# Side-chain swaps in a nanobody designed against CutB

The surface covered by this nanobody consisted mostly of loops on CutB, the medium chain of glyceraldehyde dehydrogenase from Sulfolobus acidocaldarius. These loops presented prolines, charged side chains and exposed backbone groups, next to a short helical stretch of nonpolar and basic residues.

Target sequence: MYPPEFSYVRAESLQEALKFLEGNDNTRPLAGGQSLIPMLKLRVLSPDYILDINRLNELNYVKTSLNGVSIGALTRYHDILSNDIVKSKVPLMHHATRTIGDMQVRNMGTIGGAISNADPASDMPVVLTALNATIILSSASGSRSVKALDFFKGPFTTDTNKGELVTQIEVPVLDGYKTVYKKVVRRAGDYALASVALAIKLKGNEIEDIKLAYGGVHDKPFRAMEVEKNVIGKKLNDDLVKDIASKVSSQINPPSDHRGSSWYRREVVKVLTMKAFKEVA

Starting nanobody: QVQLVESGGGVVQPGRSLRLSCAASGFTFSDYFMGWYRQAPGKQRELVAWIFPRGGSTYYADSVKGRFTISRDNSKNTMYLQMNSLKPEDTAVYYCARGTFSLFHYFDYWGQGTQVTVSS

Structure prediction before any mutation:
Amino acid sequence: MYPPEFSYVRAESLQEALKFLEGNDNTRPLAGGQSLIPMLKLRVLSPDYILDINRLNELNYVKTSLNGVSIGALTRYHDILSNDIVKSKVPLMHHATRTIGDMQVRNMGTIGGAISNADPASDMPVVLTALNATIILSSASGSRSVKALDFFKGPFTTDTNKGELVTQIEVPVLDGYKTVYKKVVRRAGDYALASVALAIKLKGNEIEDIKLAYGGVHDKPFRAMEVEKNVIGKKLNDDLVKDIASKVSSQINPPSDHRGSSWYRREVVKVLTMKAFKEVA
Amino acid sequence: QVQLVESGGGVVQPGRSLRLSCAASGFTFSDYFMGWYRQAPGKQRELVAWIFPRGGSTYYADSVKGRFTISRDNSKNTMYLQMNSLKPEDTAVYYCARGTFSLFHYFDYWGQGTQVTVSS
């Protein structure tokens, strides 16, 4: 199946890209292209224009900020994986990036492209949801910020308005937290059947704070907010972890497909939850 | 065997309503992401709406937002598209499709389609 017909346009600056998006409806930005091209071939998307933004080097950076780490939207997975700031300050992101695809996917994929695509099984949206990162959306008329919990709306659906482009992600540094990212895949390098991102702060064995998010098992990254709230102040032990796993499994909404049934994904979530907590205990 | 059968198409005047149905069989309907596509004369097939299983989210193309409503009845293995305030631009063959939950596997089975014609 060949892609639908579209016009290809390449932007040489951010201002040029934003003006094009303002003036031209039904335009899809292209960065990396790892998910967009297959979706065009299967006719999930029918844009009139593909706007290539790969030359916008001003969006390719990782730097410290007042309260965290700022990452330009065109920063490649390979660069995130090898970045010392990310390794030291945002280990959850580093570990999740290590699980993404093979070397070619990591060299071509960008953080902005991944979150703009919003595949429910994608790794980076889960990490950003666990951290409740801030996503910066730019347009010709200005910029705005959206928290990850409000940004992902459903499969392939985000809070992006006409004329807007994701330009930066701001990630908090969680001092004193232990973090883990785990996933189950059918084949190595595939997107997850299920995944979990956990950040937990313990005072002794008592839960002081916890951030718990899941991928591949809901219409968007699932943040287990009710479970998180209910376990603050409790002692971390095997019985509590089993209860957490059971409650999350009942609250998710996994679909079935040829790779795994809804039932199987619920069981995988229980196992992933227990393994994630065991690693941080 | 997976089967998807559309019904409810017809010829209507602008501003009127139609309700499309998609009867599904051969799989556990309640577990699957489902969608509606349409193909107008001389146009490529386009996504109209999709619905996630068990009370999940819905999606609508901009051209139909506020006028069309996708729904499902898992007890009857049936998906619906309520089409209100129909316009001539909505004239198309409408297809029911079964979705997959993966980057590279979007929709794997399709119905035969039902014709909707909106003419003044």

All structures and binding outcomes described here were computed rather than measured. Residues are numbered sequentially along each chain, without an antibody numbering scheme. Each design was made from, and compared with, the best sequence so far, called the template.

In the starting model, the nanobody's first binding loop, CDR1, lay against target S256 and D257. CDR2 covered a patch that included target P155, H218, D219 and N253, while CDR3 reached from target R259 across to M39, V44 and F156.

## R54->N + T100->D

Binder R54 in CDR2 hydrogen-bonded to target N253, S262 and the P254 backbone, but sat near the similarly charged R266. Binder T100 in CDR3 only grazed target D257. Under R54->N + T100->D, predicted affinity for the target held steady, and the template was kept.

N54 retained only the hydrogen bond to target N253. D100 packed against target H258 and hydrogen-bonded to it, while bringing its negative charge close to D257. Gains and losses may have cancelled.

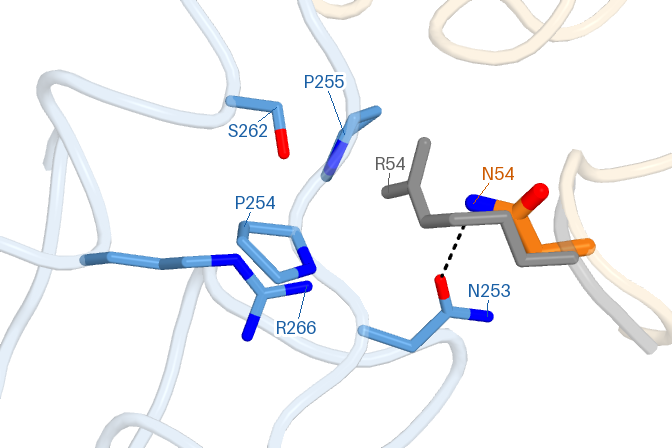
The R54->N swap is shown near target N253, S262 and R266, with the old side chain gray, the new one orange and target residues blue. In every panel, a dashed line is a polar contact in that particular model; the text counts only contacts that most of the models share.

## T100->R + H105->Q

This design replaced binder T100, which brushed target D257, and binder H105, a CDR3 residue with no lasting target contact. With T100->R + H105->Q in place, the nanobody was predicted to bind far worse.

No reliable arrangement of the complex emerged. A long, positive arginine may fit poorly near target H258 and R259, but its effect could not be separated from that of the glutamine.

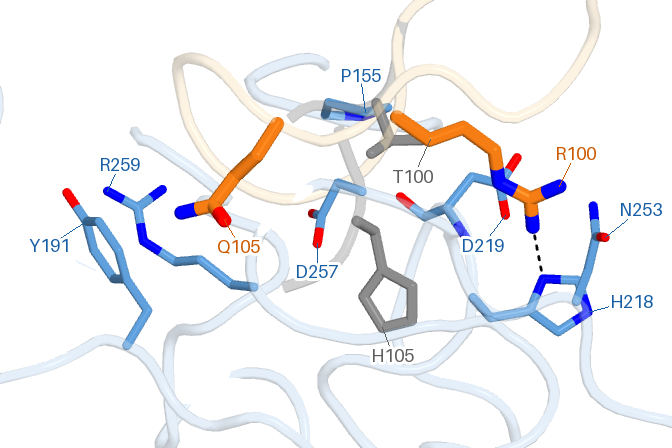
T100->R + H105->Q is shown with the old binder laid onto the new pose, among target residues including D219, D257 and R259.

## F101->T + L103->R

In CDR3, F101 rested on target P120, G216 and P255 and made backbone hydrogen bonds to D257 and R259. Binder L103 lay against target S35 and Y191. The prediction marked F101->T + L103->R as a worse binder.

T101 had only a hydrogen bond to target D257, while R103 bonded to target Y191 and the Q34 backbone. The new polar contacts apparently did not repay the lost nonpolar packing, though either swap could have been responsible.

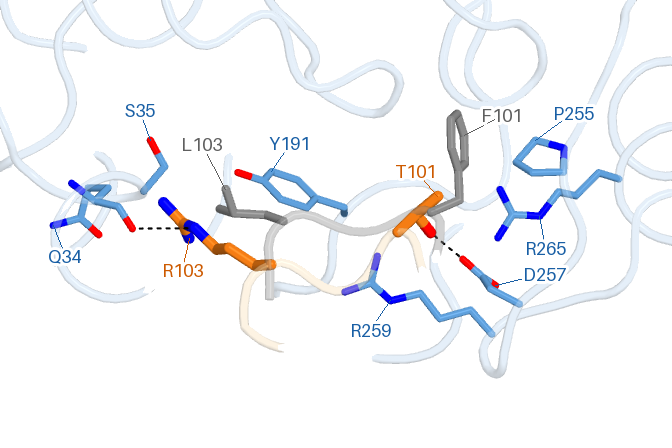
F101->T + L103->R is shown with target Q34, Y191, P255 and D257.

## T100->D + Y106->W

Binder T100 had its glancing contact with target D257, and Y106, later in CDR3, covered target M39, V44 and F156. Under T100->D + Y106->W, predicted affinity went up, and this design became the template.

D100 again hydrogen-bonded to target H258 despite the nearby D257. W106 met the same partners as the tyrosine, and its larger ring plausibly buried more of this hydrophobic patch. Neither swap was tested alone, so the gain belonged to the pair.

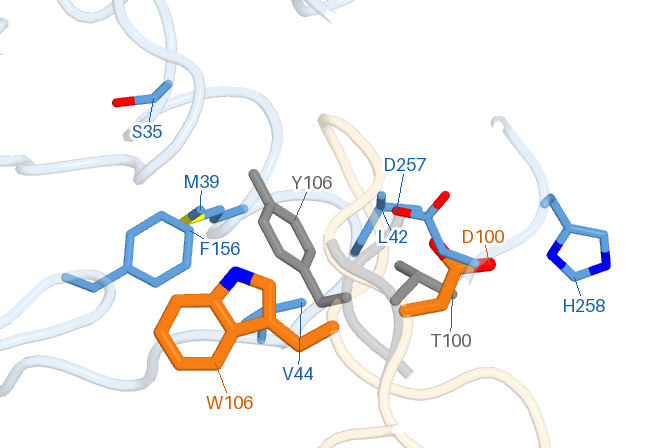
T100->D + Y106->W is shown with target M39, V44, F156, D257 and H258.

## D31->N + W106->Y

Binder D31 in CDR1 hydrogen-bonded to target S256 through both backbone and side chain, and touched S262. Binder W106 lay on target M39, V44 and F156. With D31->N + W106->Y in place, modelled binding was far weaker.

The nanobody could not be placed with confidence. Tyrosine at position 106 had been tolerated earlier, which cast suspicion on the loss of the D31 carboxylate without isolating it.

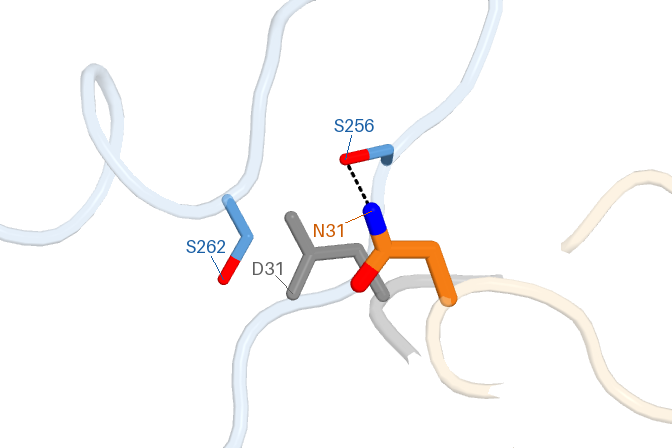
D31->N is shown beside target S256 and S262.

## F101->Y

This swap added a hydroxyl to binder F101, which touched target P120 in the template. The prediction rated F101->Y as probably a worse binder, and phenylalanine stayed.

Y101 packed against target P120 and P255, with backbone hydrogen bonds to D257 and R259. These contacts looked favorable and did not explain the likely decline.

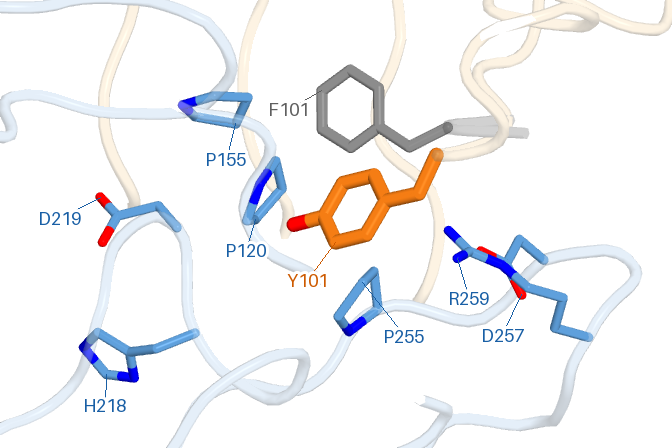
F101->Y is shown among target P120, P255, D257 and R259.

## F52->H

Binder F52 in CDR2 nestled among target P155, H218, D219, N253 and P255, where several loops met. Under F52->H, predicted affinity fell steeply.

The model gave no dependable pose from which to read contacts. Histidine is smaller and more polar than phenylalanine, so it may have filled this proline-lined site poorly.

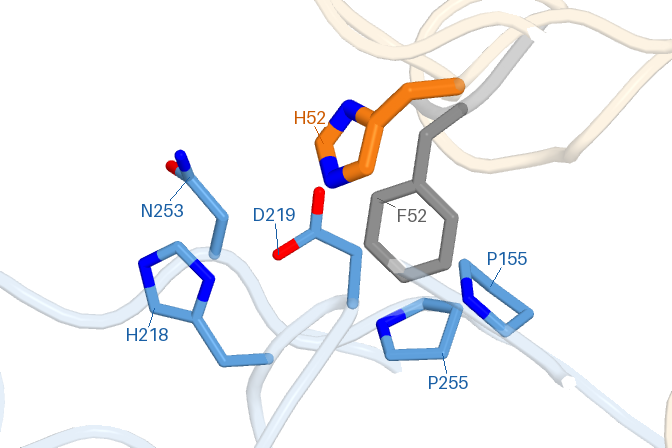
F52->H is shown with target P155, H218, D219, N253 and P255.

## D31->T

Here binder D31, the partner of target S256 and S262, was changed alone. With D31->T in place, the nanobody was expected to bind far worse.

Its position on the target became uncertain. Threonine and asparagine can both form hydrogen bonds, yet both appeared in much poorer designs. This suggested a need for aspartate's charged carboxylate, a strong acceptor for a serine hydroxyl.

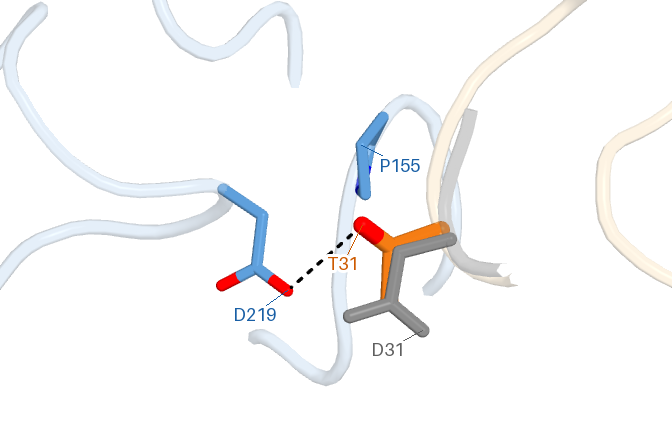
D31->T is shown with the old binder laid onto the new pose, near target P155 and D219.

## F52->Y

This design placed a hydroxyl on binder F52, the ring lying among target P155, H218, D219, N253 and P255. F52->Y was computed to be a slightly better binder and joined D100 and W106 in the template.

Y52 kept most of the packing and added hydrogen bonds to the backbones of target H218, D219 and N253. Its contact with target P255 disappeared, as did the backbone bond from binder S57 to target D219. Those losses, and the cost of stripping water from a hydroxyl, may have kept the gain small.

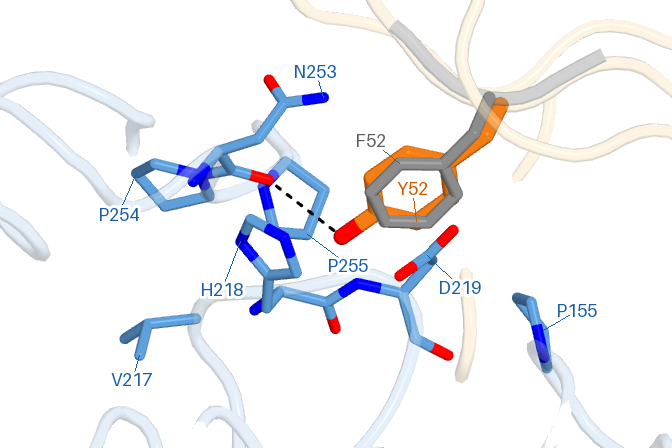
F52->Y is shown with target P155, H218, D219 and N253.

## Y52->L + F104->A

Binder Y52 packed against target P155 and bridged the backbones of H218, D219 and N253, while F104 in CDR3 rested on target P38. Under Y52->L + F104->A, predicted affinity dropped sharply.

No trustworthy complex was obtained. Removing both aromatic rings presumably cost packing, and leucine could not replace the hydroxyl's bonds, but each swap's share remained unknown.

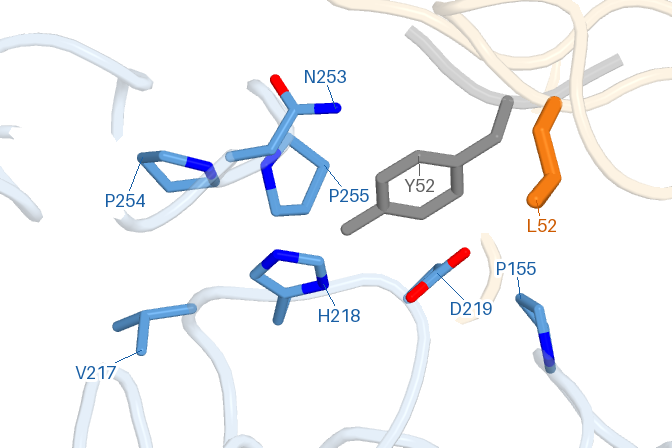
Y52->L is shown with target P155, H218, D219 and N253.

## F104->P + H105->D

Binder F104 lay on target P38, and its neighbor H105 only skimmed target L42. With F104->P + H105->D in place, the nanobody was predicted to bind better, and both swaps entered the template.

The nanobody shifted on the target. P104 packed against target L40, D105 formed a salt bridge with target R43, and binder S57 regained its backbone bond to target D219. Charge pairing and a loop stiffened by proline could both have helped, although their effects were not separated.

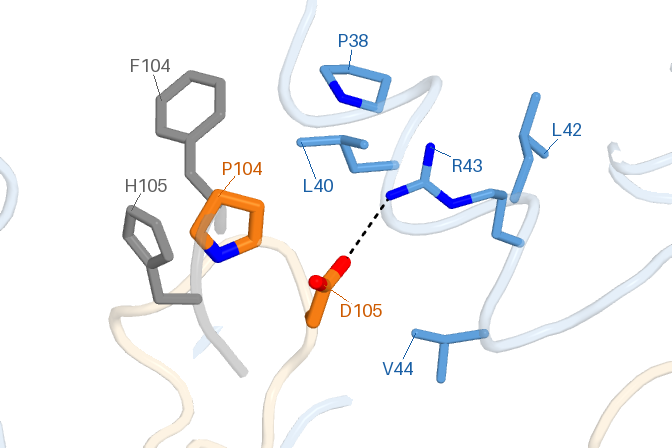
F104->P + H105->D is shown with target P38, L40, L42 and R43.

## Y32->L + W50->V

Binder Y32 in CDR1 leaned on target S256, and W50 in CDR2 on target P155. The prediction made Y32->L + W50->V a far worse binder.

The binding geometry was left unresolved. Aromatic faces pack well against proline rings, and valine may have been too short to reach target P155. The loss of binder Y32 could equally have contributed.

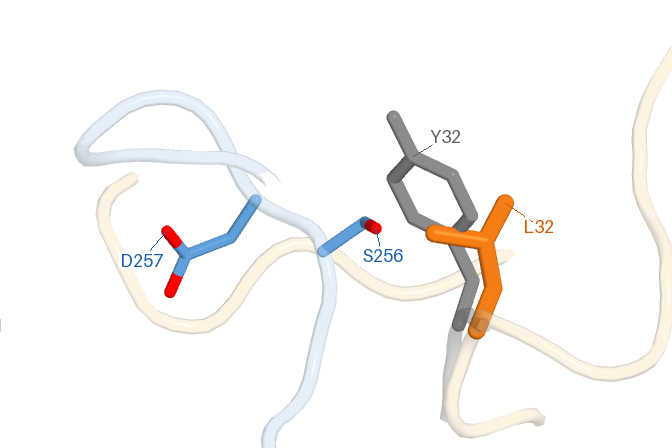
Y32->L is shown beside target S256 and D257.

## Y52->T

This swap put a short, branched side chain in place of binder Y52, which both packed against and hydrogen-bonded to target H218, D219 and N253. Under Y52->T, computed affinity went down by a wide margin.

The pose moved, and T52 touched only target P155 and D219. Binder P53 lost its bond to target N253, and binder R54 its bonds to target P254 and S262. A hydroxyl without the ring's reach seemed unable to hold CDR2 in place.

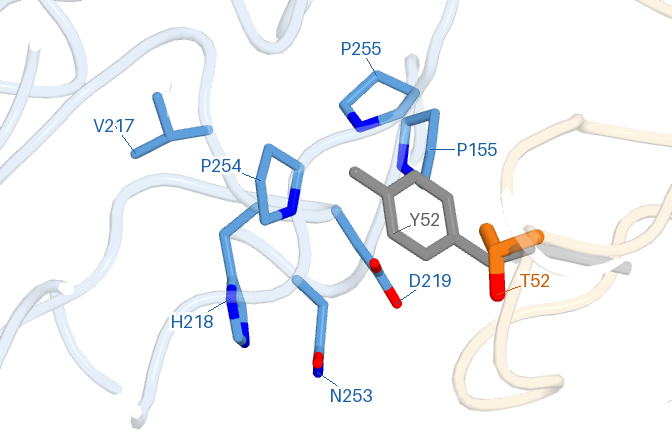
Y52->T is shown with target P155, D219, N253 and P254.

## Y52->H

Histidine here replaced binder Y52 in its site among target P155, H218, D219 and N253. With Y52->H in place, predicted binding was far weaker.

H52 contacted only target D219. Binder P53 lost its bond to target N253, and binder D31 its side-chain bond to target S256. As with F52->H, the smaller, polar ring appeared to be a poor substitute for a six-membered one.

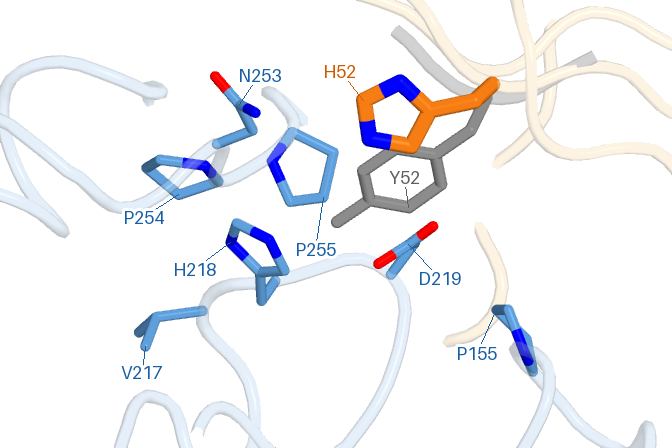
Y52->H is shown with target P155, H218, D219 and N253.

## What the predictions favored on this surface

The best design carried F52->Y + T100->D + F104->P + H105->D + Y106->W. It had a confidently modelled interface and was predicted to bind far better than the starting nanobody.

Final sequence: QVQLVESGGGVVQPGRSLRLSCAASGFTFSDYFMGWYRQAPGKQRELVAWIYPRGGSTYYADSVKGRFTISRDNSKNTMYLQMNSLKPEDTAVYYCARGDFSLPDWFDYWGQGTQVTVSS

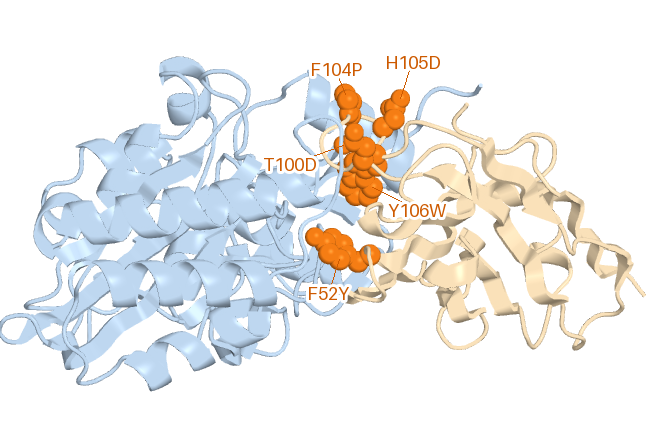
The whole final complex is shown with the target pale blue, the binder pale orange and the side chains that differ from the start as orange spheres.

The clearest preferences came from single swaps. At binder position 52, the predictions favored a six-membered aromatic ring, with tyrosine slightly ahead, plausibly because it also bonded to exposed target backbone. They favored aspartate at binder position 31, facing target S256, and probably phenylalanine over tyrosine at 101.

Paired swaps supported the rest. Binder D100 near target H258 was favored together with W106 on the hydrophobic patch around target V44 and F156. Binder P104 against target L40 was favored together with an acidic D105 opposite target R43.

The predictions argued against histidine or threonine at binder position 52 and against neutral replacements for D31. With less certainty about the individual swaps, they also discouraged arginine at 100 or 103 and trading the aromatic residues at 32, 50, 52 or 101 for smaller, nonaromatic ones.